# Fitting a minibinder to a GFA family protein

How does a small helical protein hold on to a surface rich in charge? The site we are looking at, on a GFA family protein from an unclassified Mesorhizobium, mixes arginines, lysines and an aspartate with methionines, threonines and glycines. Covering those charges means displacing water, and a binder has to offer something in return.

The target sequence is: MAHEPIDTLGKATRHNLLVKAECSCGNVRYHRSADLMMVFGGGADPLKLKFDCSRCKPTVKITLLEVHPEHLPKRLMIHKPMKIDGKIHWTTERFRG

Our starting binder, 76 residues long, is: MSVLEELIELARRYGPRVFKSEREVAEFVEWLRRDGPPERDLRQAREMIRRYDGEEGAEVGLRFLKFIWDEERAAR

Modelled complex:
Amino acid sequence: MAHEPIDTLGKATRHNLLVKAECSCGNVRYHRSADLMMVFGGGADPLKLKFDCSRCKPTVKITLLEVHPEHLPKRLMIHKPMKIDGKIHWTTERFRG
Amino acid sequence: MSVLEELIELARRYGPRVFKSEREVAEFVEWLRRDGPPERDLRQAREMIRRYDGEEGAEVGLRFLKFIWDEERAAR
């Protein structure tokens, strides 16, 4: 039953995992591992990512989640990073699977 | 066109966005032809390419397959 530790975004992508970031202020955002890989690289550790938030930059709890519709919010929005002119910009889209 | 042939074409067209050099692109293409990733990973790369569409899709899929390739080389 043991399987490889998920210590890189590439592995998280391989297992189709979502990356959930929870701020101490209660703000919660979900991300596709593949979207994060495009910006941070496949070798980056998803649990060590730094998510910028204007309100709560210092502390973010990160959780890796399998895609199970019964265990995810009904109308899930995905936050997607893209790097423009050396800066990371975020957009949102509806998660459809 | 086969999934493999499609991926090779994408690697040659969009490789500079993902790989360090044309030599690395050529090595990656040779890997795809000779060994390739497990079928599961190949199917996932194709799905990612189709989900993101266009140029972004090609880059996402290639970066995923490059990760698999790098992992295999590190594990030798």

All the structures and binding changes here are computed, with a model judging predicted interfaces, and nothing is measured. The binder meets the target through its third and fourth helices and the loop between them. We compare each design with the parent sequence, the best one up to that point.

## 1. R51S and F64V

With R51S and F64V, predicted affinity falls. Binder R51 lies against target R32, despite their like charges, and hydrogen bonds to the backbone of target G97; serine makes only a backbone hydrogen bond to R32. Binder F64 covers target T13 and R14, while valine reaches just T13. Binder Q44 also loses its hold, and a new salt bridge from binder D53 to target R96 apparently cannot compensate. We keep the parent.

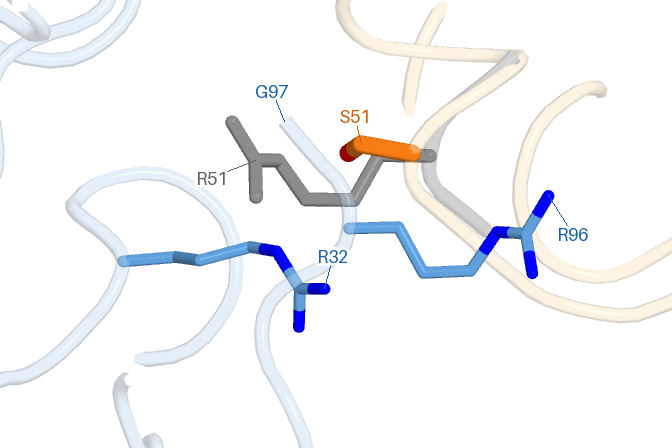
R51S near target R32, R96 and G97, with the old binder laid onto the new pose, the old side chain gray, the new one orange and target residues blue. Each close-up shows one of several predicted models, with close polar atoms joined by dashes; the text counts only contacts that most of the models share.

## 2. D41Q, Q44D and Y52E

The calculation strongly disfavors D41Q, Q44D and Y52E, and finds no reliable pose. In the parent, binder D41 pairs with target R14, binder Q44 hydrogen bonds to the target backbone at T13, and binder Y52 hydrogen bonds to target D35. The substitutions remove a charge and two hydrogen-bond donors, so we cannot single out a cause.

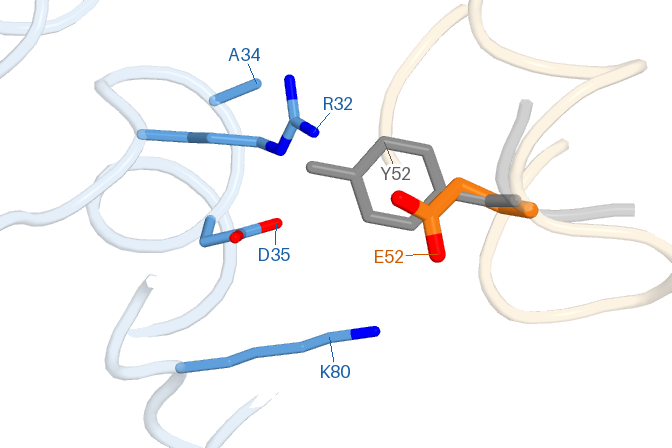
Y52E laid onto the earlier pose, near target R32, D35 and K80.

## 3. E59R, F67I and E71S

Combining E59R, F67I and E71S in helix 4 sharply reduces predicted binding, leaving the placement uncertain. Binder E59 normally rests on target M38, and binder E71 only grazes target K11. Binder F67 spreads across target T8, G10, K11 and G42. Glycines leave backbone exposed, which suits a flat ring, so the branched isoleucine is a plausible suspect.

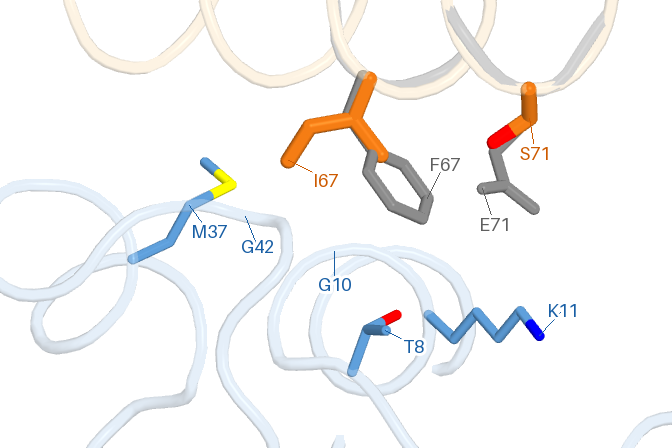
F67I and E71S laid onto the earlier pose, near target T8, G10, K11 and G42.

## 4. R51W

R51W leaves predicted binding essentially unchanged. The tryptophan lies against target R96 and G97, giving up the arginine's hydrogen bond along with its proximity to target R32. Gains and losses seem to cancel, and the parent stays.

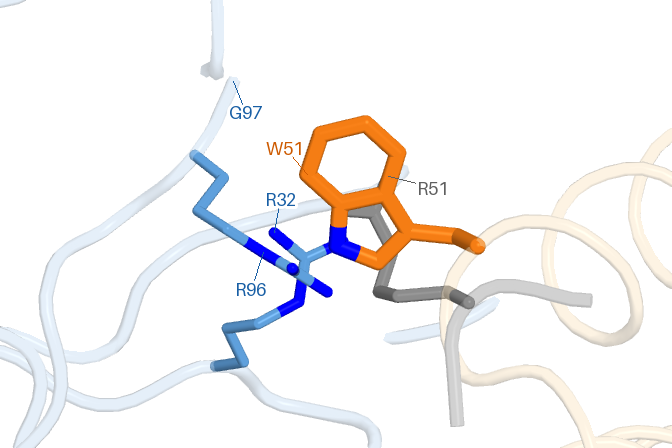
R51W beside target R32, R96 and G97.

## 5. E56D, I68L and E71D

With E56D, I68L and E71D, the modelled interface deteriorates. These look conservative, and binder positions 68 and 71 keep their contacts with target R14 and K11. But binder E56 forms a salt bridge with target K80, and aspartate, one methylene shorter, does not. Lost reach is the likeliest explanation.

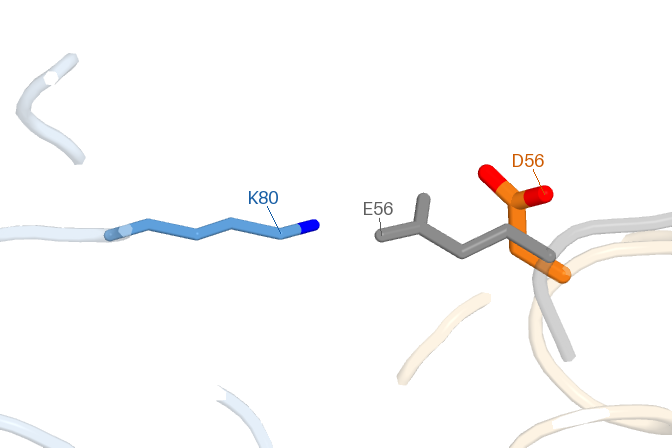
E56D and target K80.

## 6. V60Y, R63M and F64D

The design carrying V60Y, R63M and F64D is predicted to bind far more weakly, with no dependable pose. In the parent, binder V60 and R63 both lean on target M38, where tyrosine may crowd. Aspartate at binder position 64 might seem a partner for target R14, but it strips away the ring covering that arginine and T13.

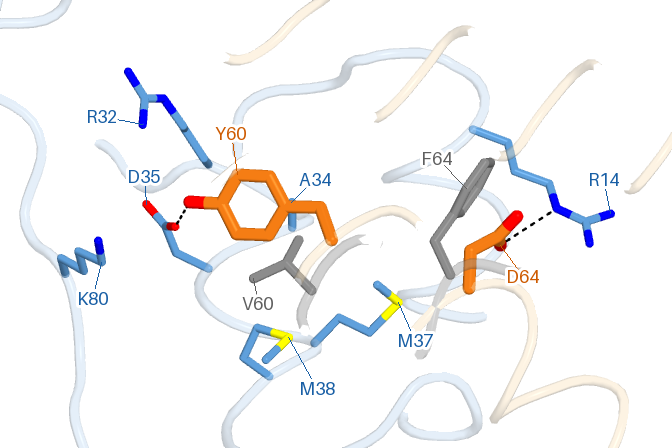
V60Y and F64D with target R14, M37 and M38.

## 7. R40E, M48S and Y52K

Predicted affinity falls steeply with R40E, M48S and Y52K, and the model cannot settle on a complex. Reversing binder R40 should relieve repulsion from target R14. However, serine removes most of the binder methionine that touches target T13, and lysine removes the ring beside target D35 and K80. The lost packing may outweigh any electrostatic benefit.

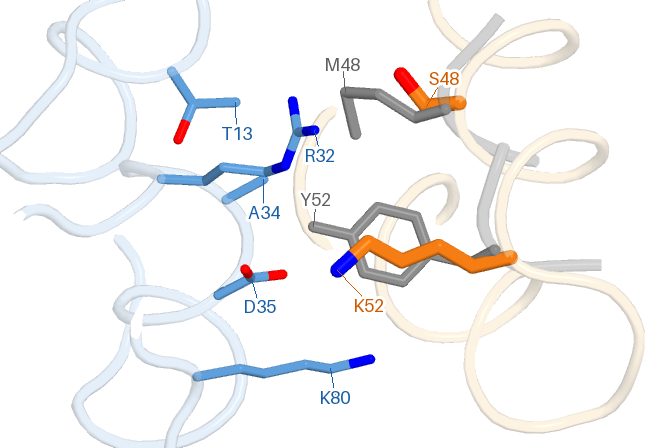
Y52K and M48S laid onto the earlier pose, near target T13, D35 and K80.

## 8. E56M, E59Y and F67L

E56M, E59Y and F67L together are heavily disfavored by the calculation, again without a trustworthy pose. Methionine cannot form a salt bridge with target K80, tyrosine adds bulk by target M38, and leucine replaces the ring over target G10 and G42. Any of these could contribute. Our parent is still the starting sequence.

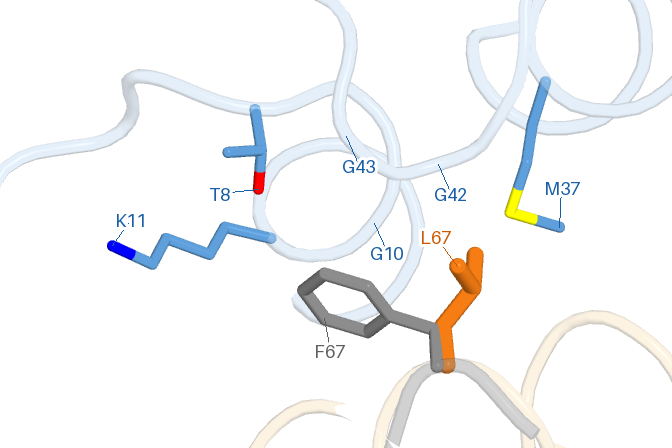
F67L near target T8, G10, K11 and G42.

## 9. E47R

With E47R, the modelled interface improves. Neither residue at this helix 3 position makes a persistent target contact here, and binder Q44 and Y52 even lose some packing. The contacts do not explain the gain. We carry E47R forward in a new parent sequence.

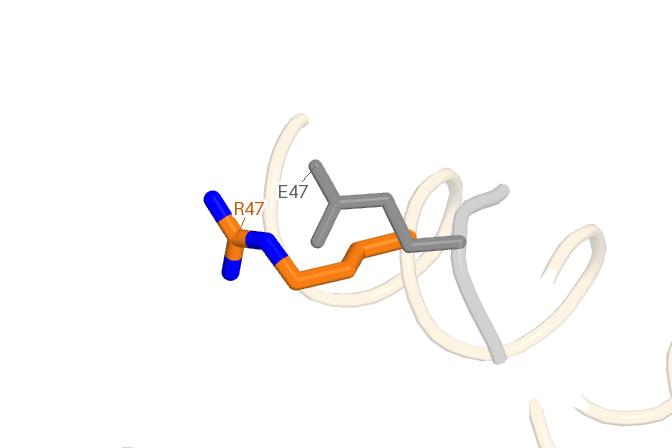
E47R, with no target residue close enough to be drawn.

## 10. R51Q, E59I and R63K

Adding R51Q, E59I and R63K raises predicted affinity. Binder position 51 no longer holds a positive charge against target R32, and the glutamine makes hydrogen bonds involving backbone at target R96 and G97. Nearby, binder D53 gains a salt bridge with R96. Binder K63 maintains contact with target M38, while I59 only brushes it.

The new polar contacts offer a reasonable explanation, since removing the charge with tryptophan alone brings no gain. Still, the credit belongs to the set, and all three substitutions enter the parent.

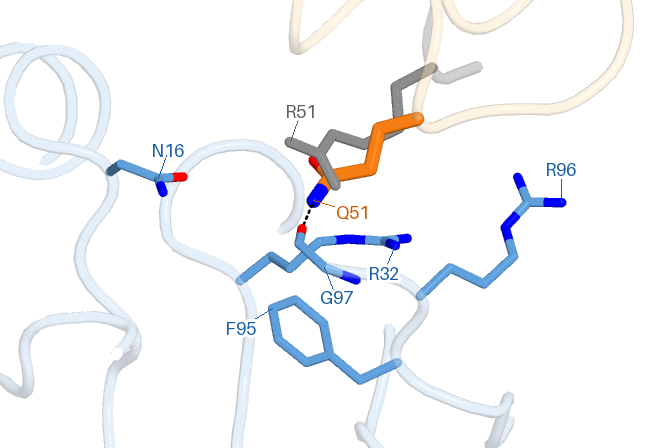
R51Q among target R32, R96 and G97.

## 11. M48Q

For M48Q, predicted binding is about the same. Methionine rests against target T13, whereas glutamine skims T13 and A34. Binder Q44 picks up a hydrogen bond to target N16, perhaps offsetting the looser fit. We retain methionine.

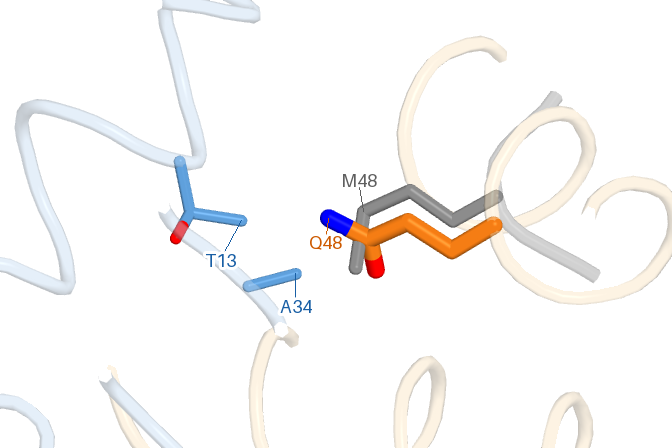
M48Q beside target T13 and A34.

## 12. D53E, E56M and K63G

The modelled interface deteriorates badly with D53E, E56M and K63G. Binder positions 53 and 56 lose their salt bridges to target R96 and K80, the former despite keeping its charge. Glycine gives up the binder's contact from position 63 to target M38 and may also destabilize helix 4.

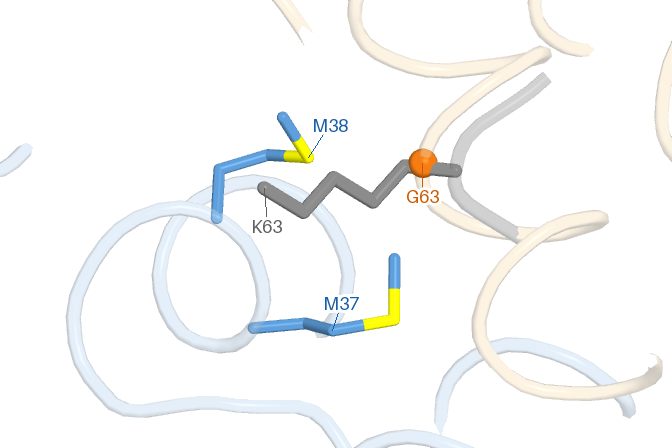
K63G near target M37 and M38.

## 13. Y52R

Y52R is neither favored nor disfavored by the calculation. In the binder's loop, a hydrogen bond to target D35 becomes a salt bridge. But the arginine also sits near the positive target residues R32 and K80, and binder D53 loses target R96. The exchange appears roughly even, so tyrosine stays.

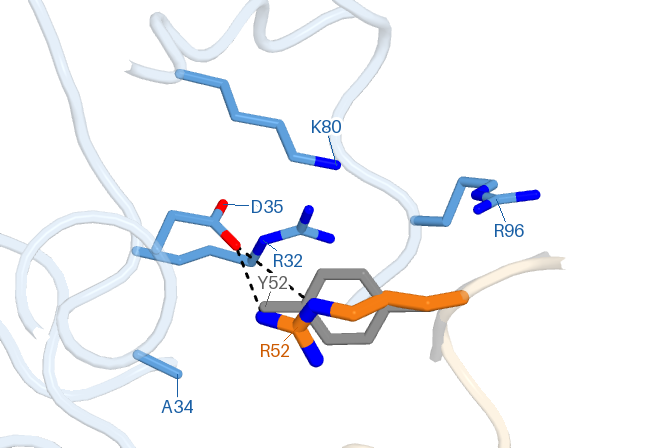
Y52R among target R32, D35, K80 and R96.

## 14. E56K, I59V and F64Y

Under E56K, I59V and F64Y, predicted binding is reduced. Binder Y64 keeps target T13 and R14 and adds M37, while binder V59 loses an already marginal contact with target M38. Lysine at binder position 56 abolishes the salt bridge to target K80, which seems the more likely cost.

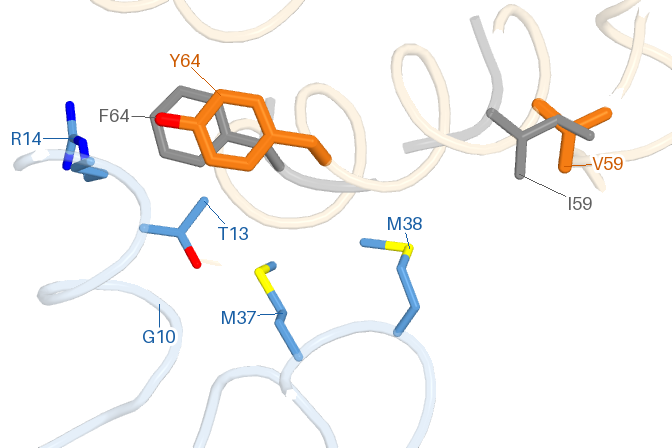
F64Y and I59V with target T13, R14, M37 and M38.

## 15. M48I and K63H

With M48I and K63H, the binder is predicted to bind more tightly. Histidine lies against target M38 as lysine does, and isoleucine touches target T13 more lightly than methionine. Binder Q44 gains a hydrogen bond to target N16, but that also happens with M48Q, to no net benefit. Shedding a positive charge may help, though the contacts leave the cause open. Both substitutions join the parent.

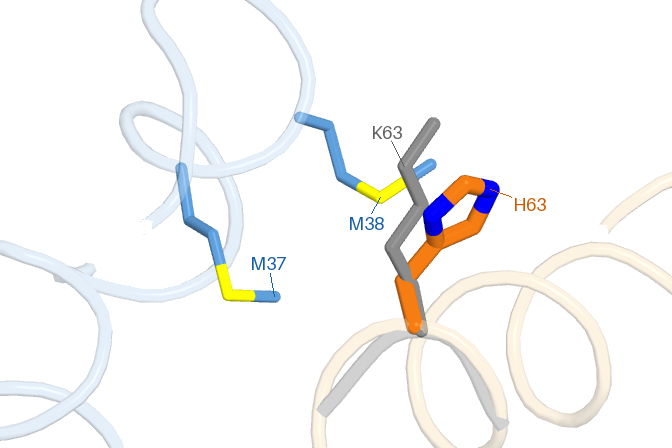
K63H beside target M37 and M38.

## 16. F64W and I68A

F64W with I68A makes little difference to predicted affinity. The tryptophan keeps target T13 and R14, extends to M37, and hydrogen bonds to the backbone of G10. Alanine largely withdraws from R14, which binder E71 now engages in a salt bridge, and binder Q44 releases target N16. These changes may balance out, and we keep the parent.

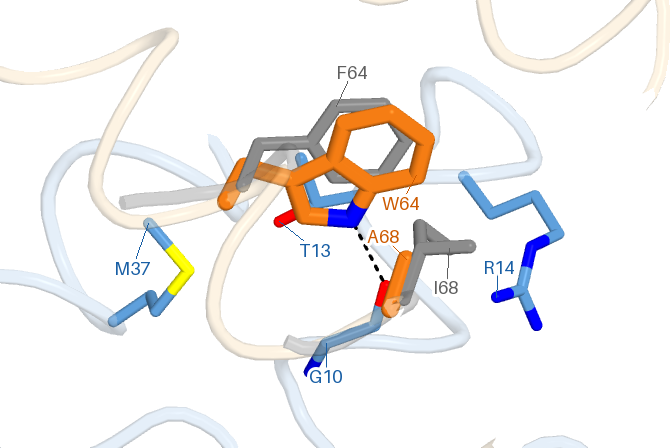
F64W and I68A with target G10, T13, R14 and M37.

## 17. V60T

Predicted binding holds steady with V60T. Threonine has nearly the shape of valine and sits against target M38 in the same way, suggesting that a hydroxyl is tolerated here. Valine remains.

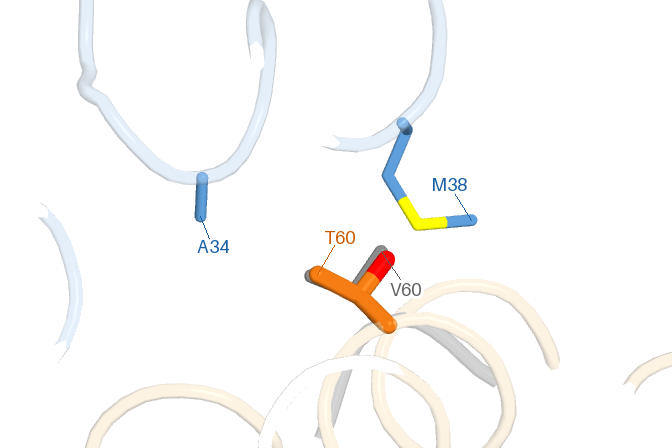
V60T near target A34 and M38.

## 18. P38A and I48F

The pair P38A and I48F is predicted to bind much more weakly. The binder's loop proline only grazes target R14, and alanine loses that touch. Phenylalanine adds packing against target T13 and A34, yet binder Q44 slips off R14 and binder D53 loses target R96. The ring may wedge the surfaces apart, or the loop may need proline's rigidity.

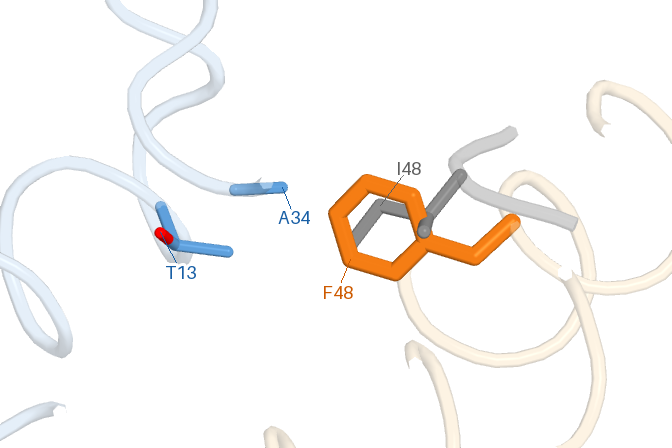
I48F beside target T13 and A34.

## 19. Y52E and V60A

Predicted affinity drops with Y52E and V60A. Binder A60 still touches target M38. The glutamate forms salt bridges with target R32 and K80, but approaches the negative target residues D35 and E93, and binder D53 loses target R96. As with arginine, a charge here seems to meet repulsion along with attraction. The parent stands.

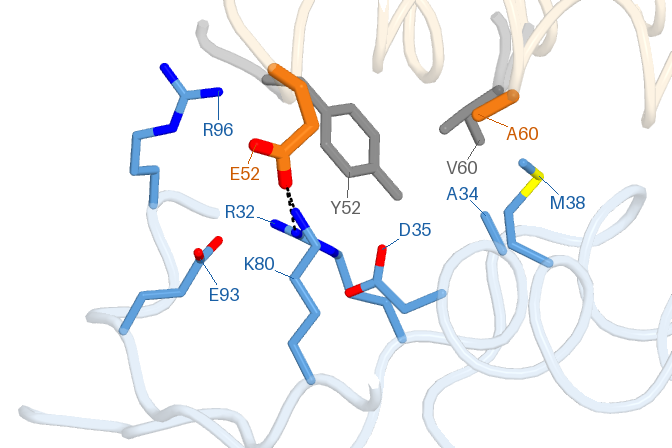
Y52E and V60A among target R32, D35, M38, K80, E93 and R96.

## What this target wants

The best design overall is design 15, which differs from the start by E47R, M48I, R51Q, E59I and R63H. Its predicted binding is greatly improved and its modelled interface is confident. In that model, binder R47 rests against target N16.

Its sequence is: MSVLEELIELARRYGPRVFKSEREVAEFVEWLRRDGPPERDLRQARRIIRQYDGEEGAIVGLHFLKFIWDEERAAR

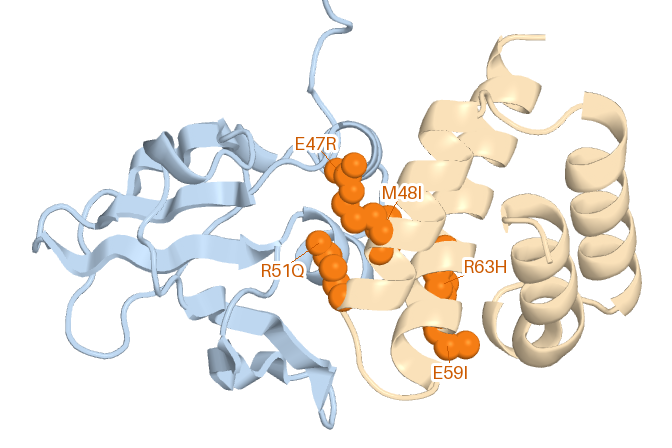
The final complex, with the target pale blue, the binder pale orange and the side chains that differ from the start as orange spheres.

The predictions favor a binder with aromatic rings at 64 and 67, covering target T13 and R14 and the patch around G10 and G42. Binder D41, Q44 and I68 surround R14, with Q44 also hydrogen bonding to target T13 and N16. Toward target M38, they favor a compact valine or threonine at binder position 60, with histidine at 63.

Around the binder's loop, they favor glutamine at 51 for hydrogen bonding, aspartate at 53 for target R96, and glutamate at 56 for target K80. Tyrosine at 52 suits the mixed charges around target D35, although arginine does about as well. Arginine at 47 is favored for reasons that remain unclear.

The calculation cautions against losing those aromatic rings, changing the length or charge of the loop-side acids at 53 and 56, and putting a bulky ring at 48 or 60. These warnings come from combined substitutions, so each is an inference about a position that has yet to be tested with that change alone.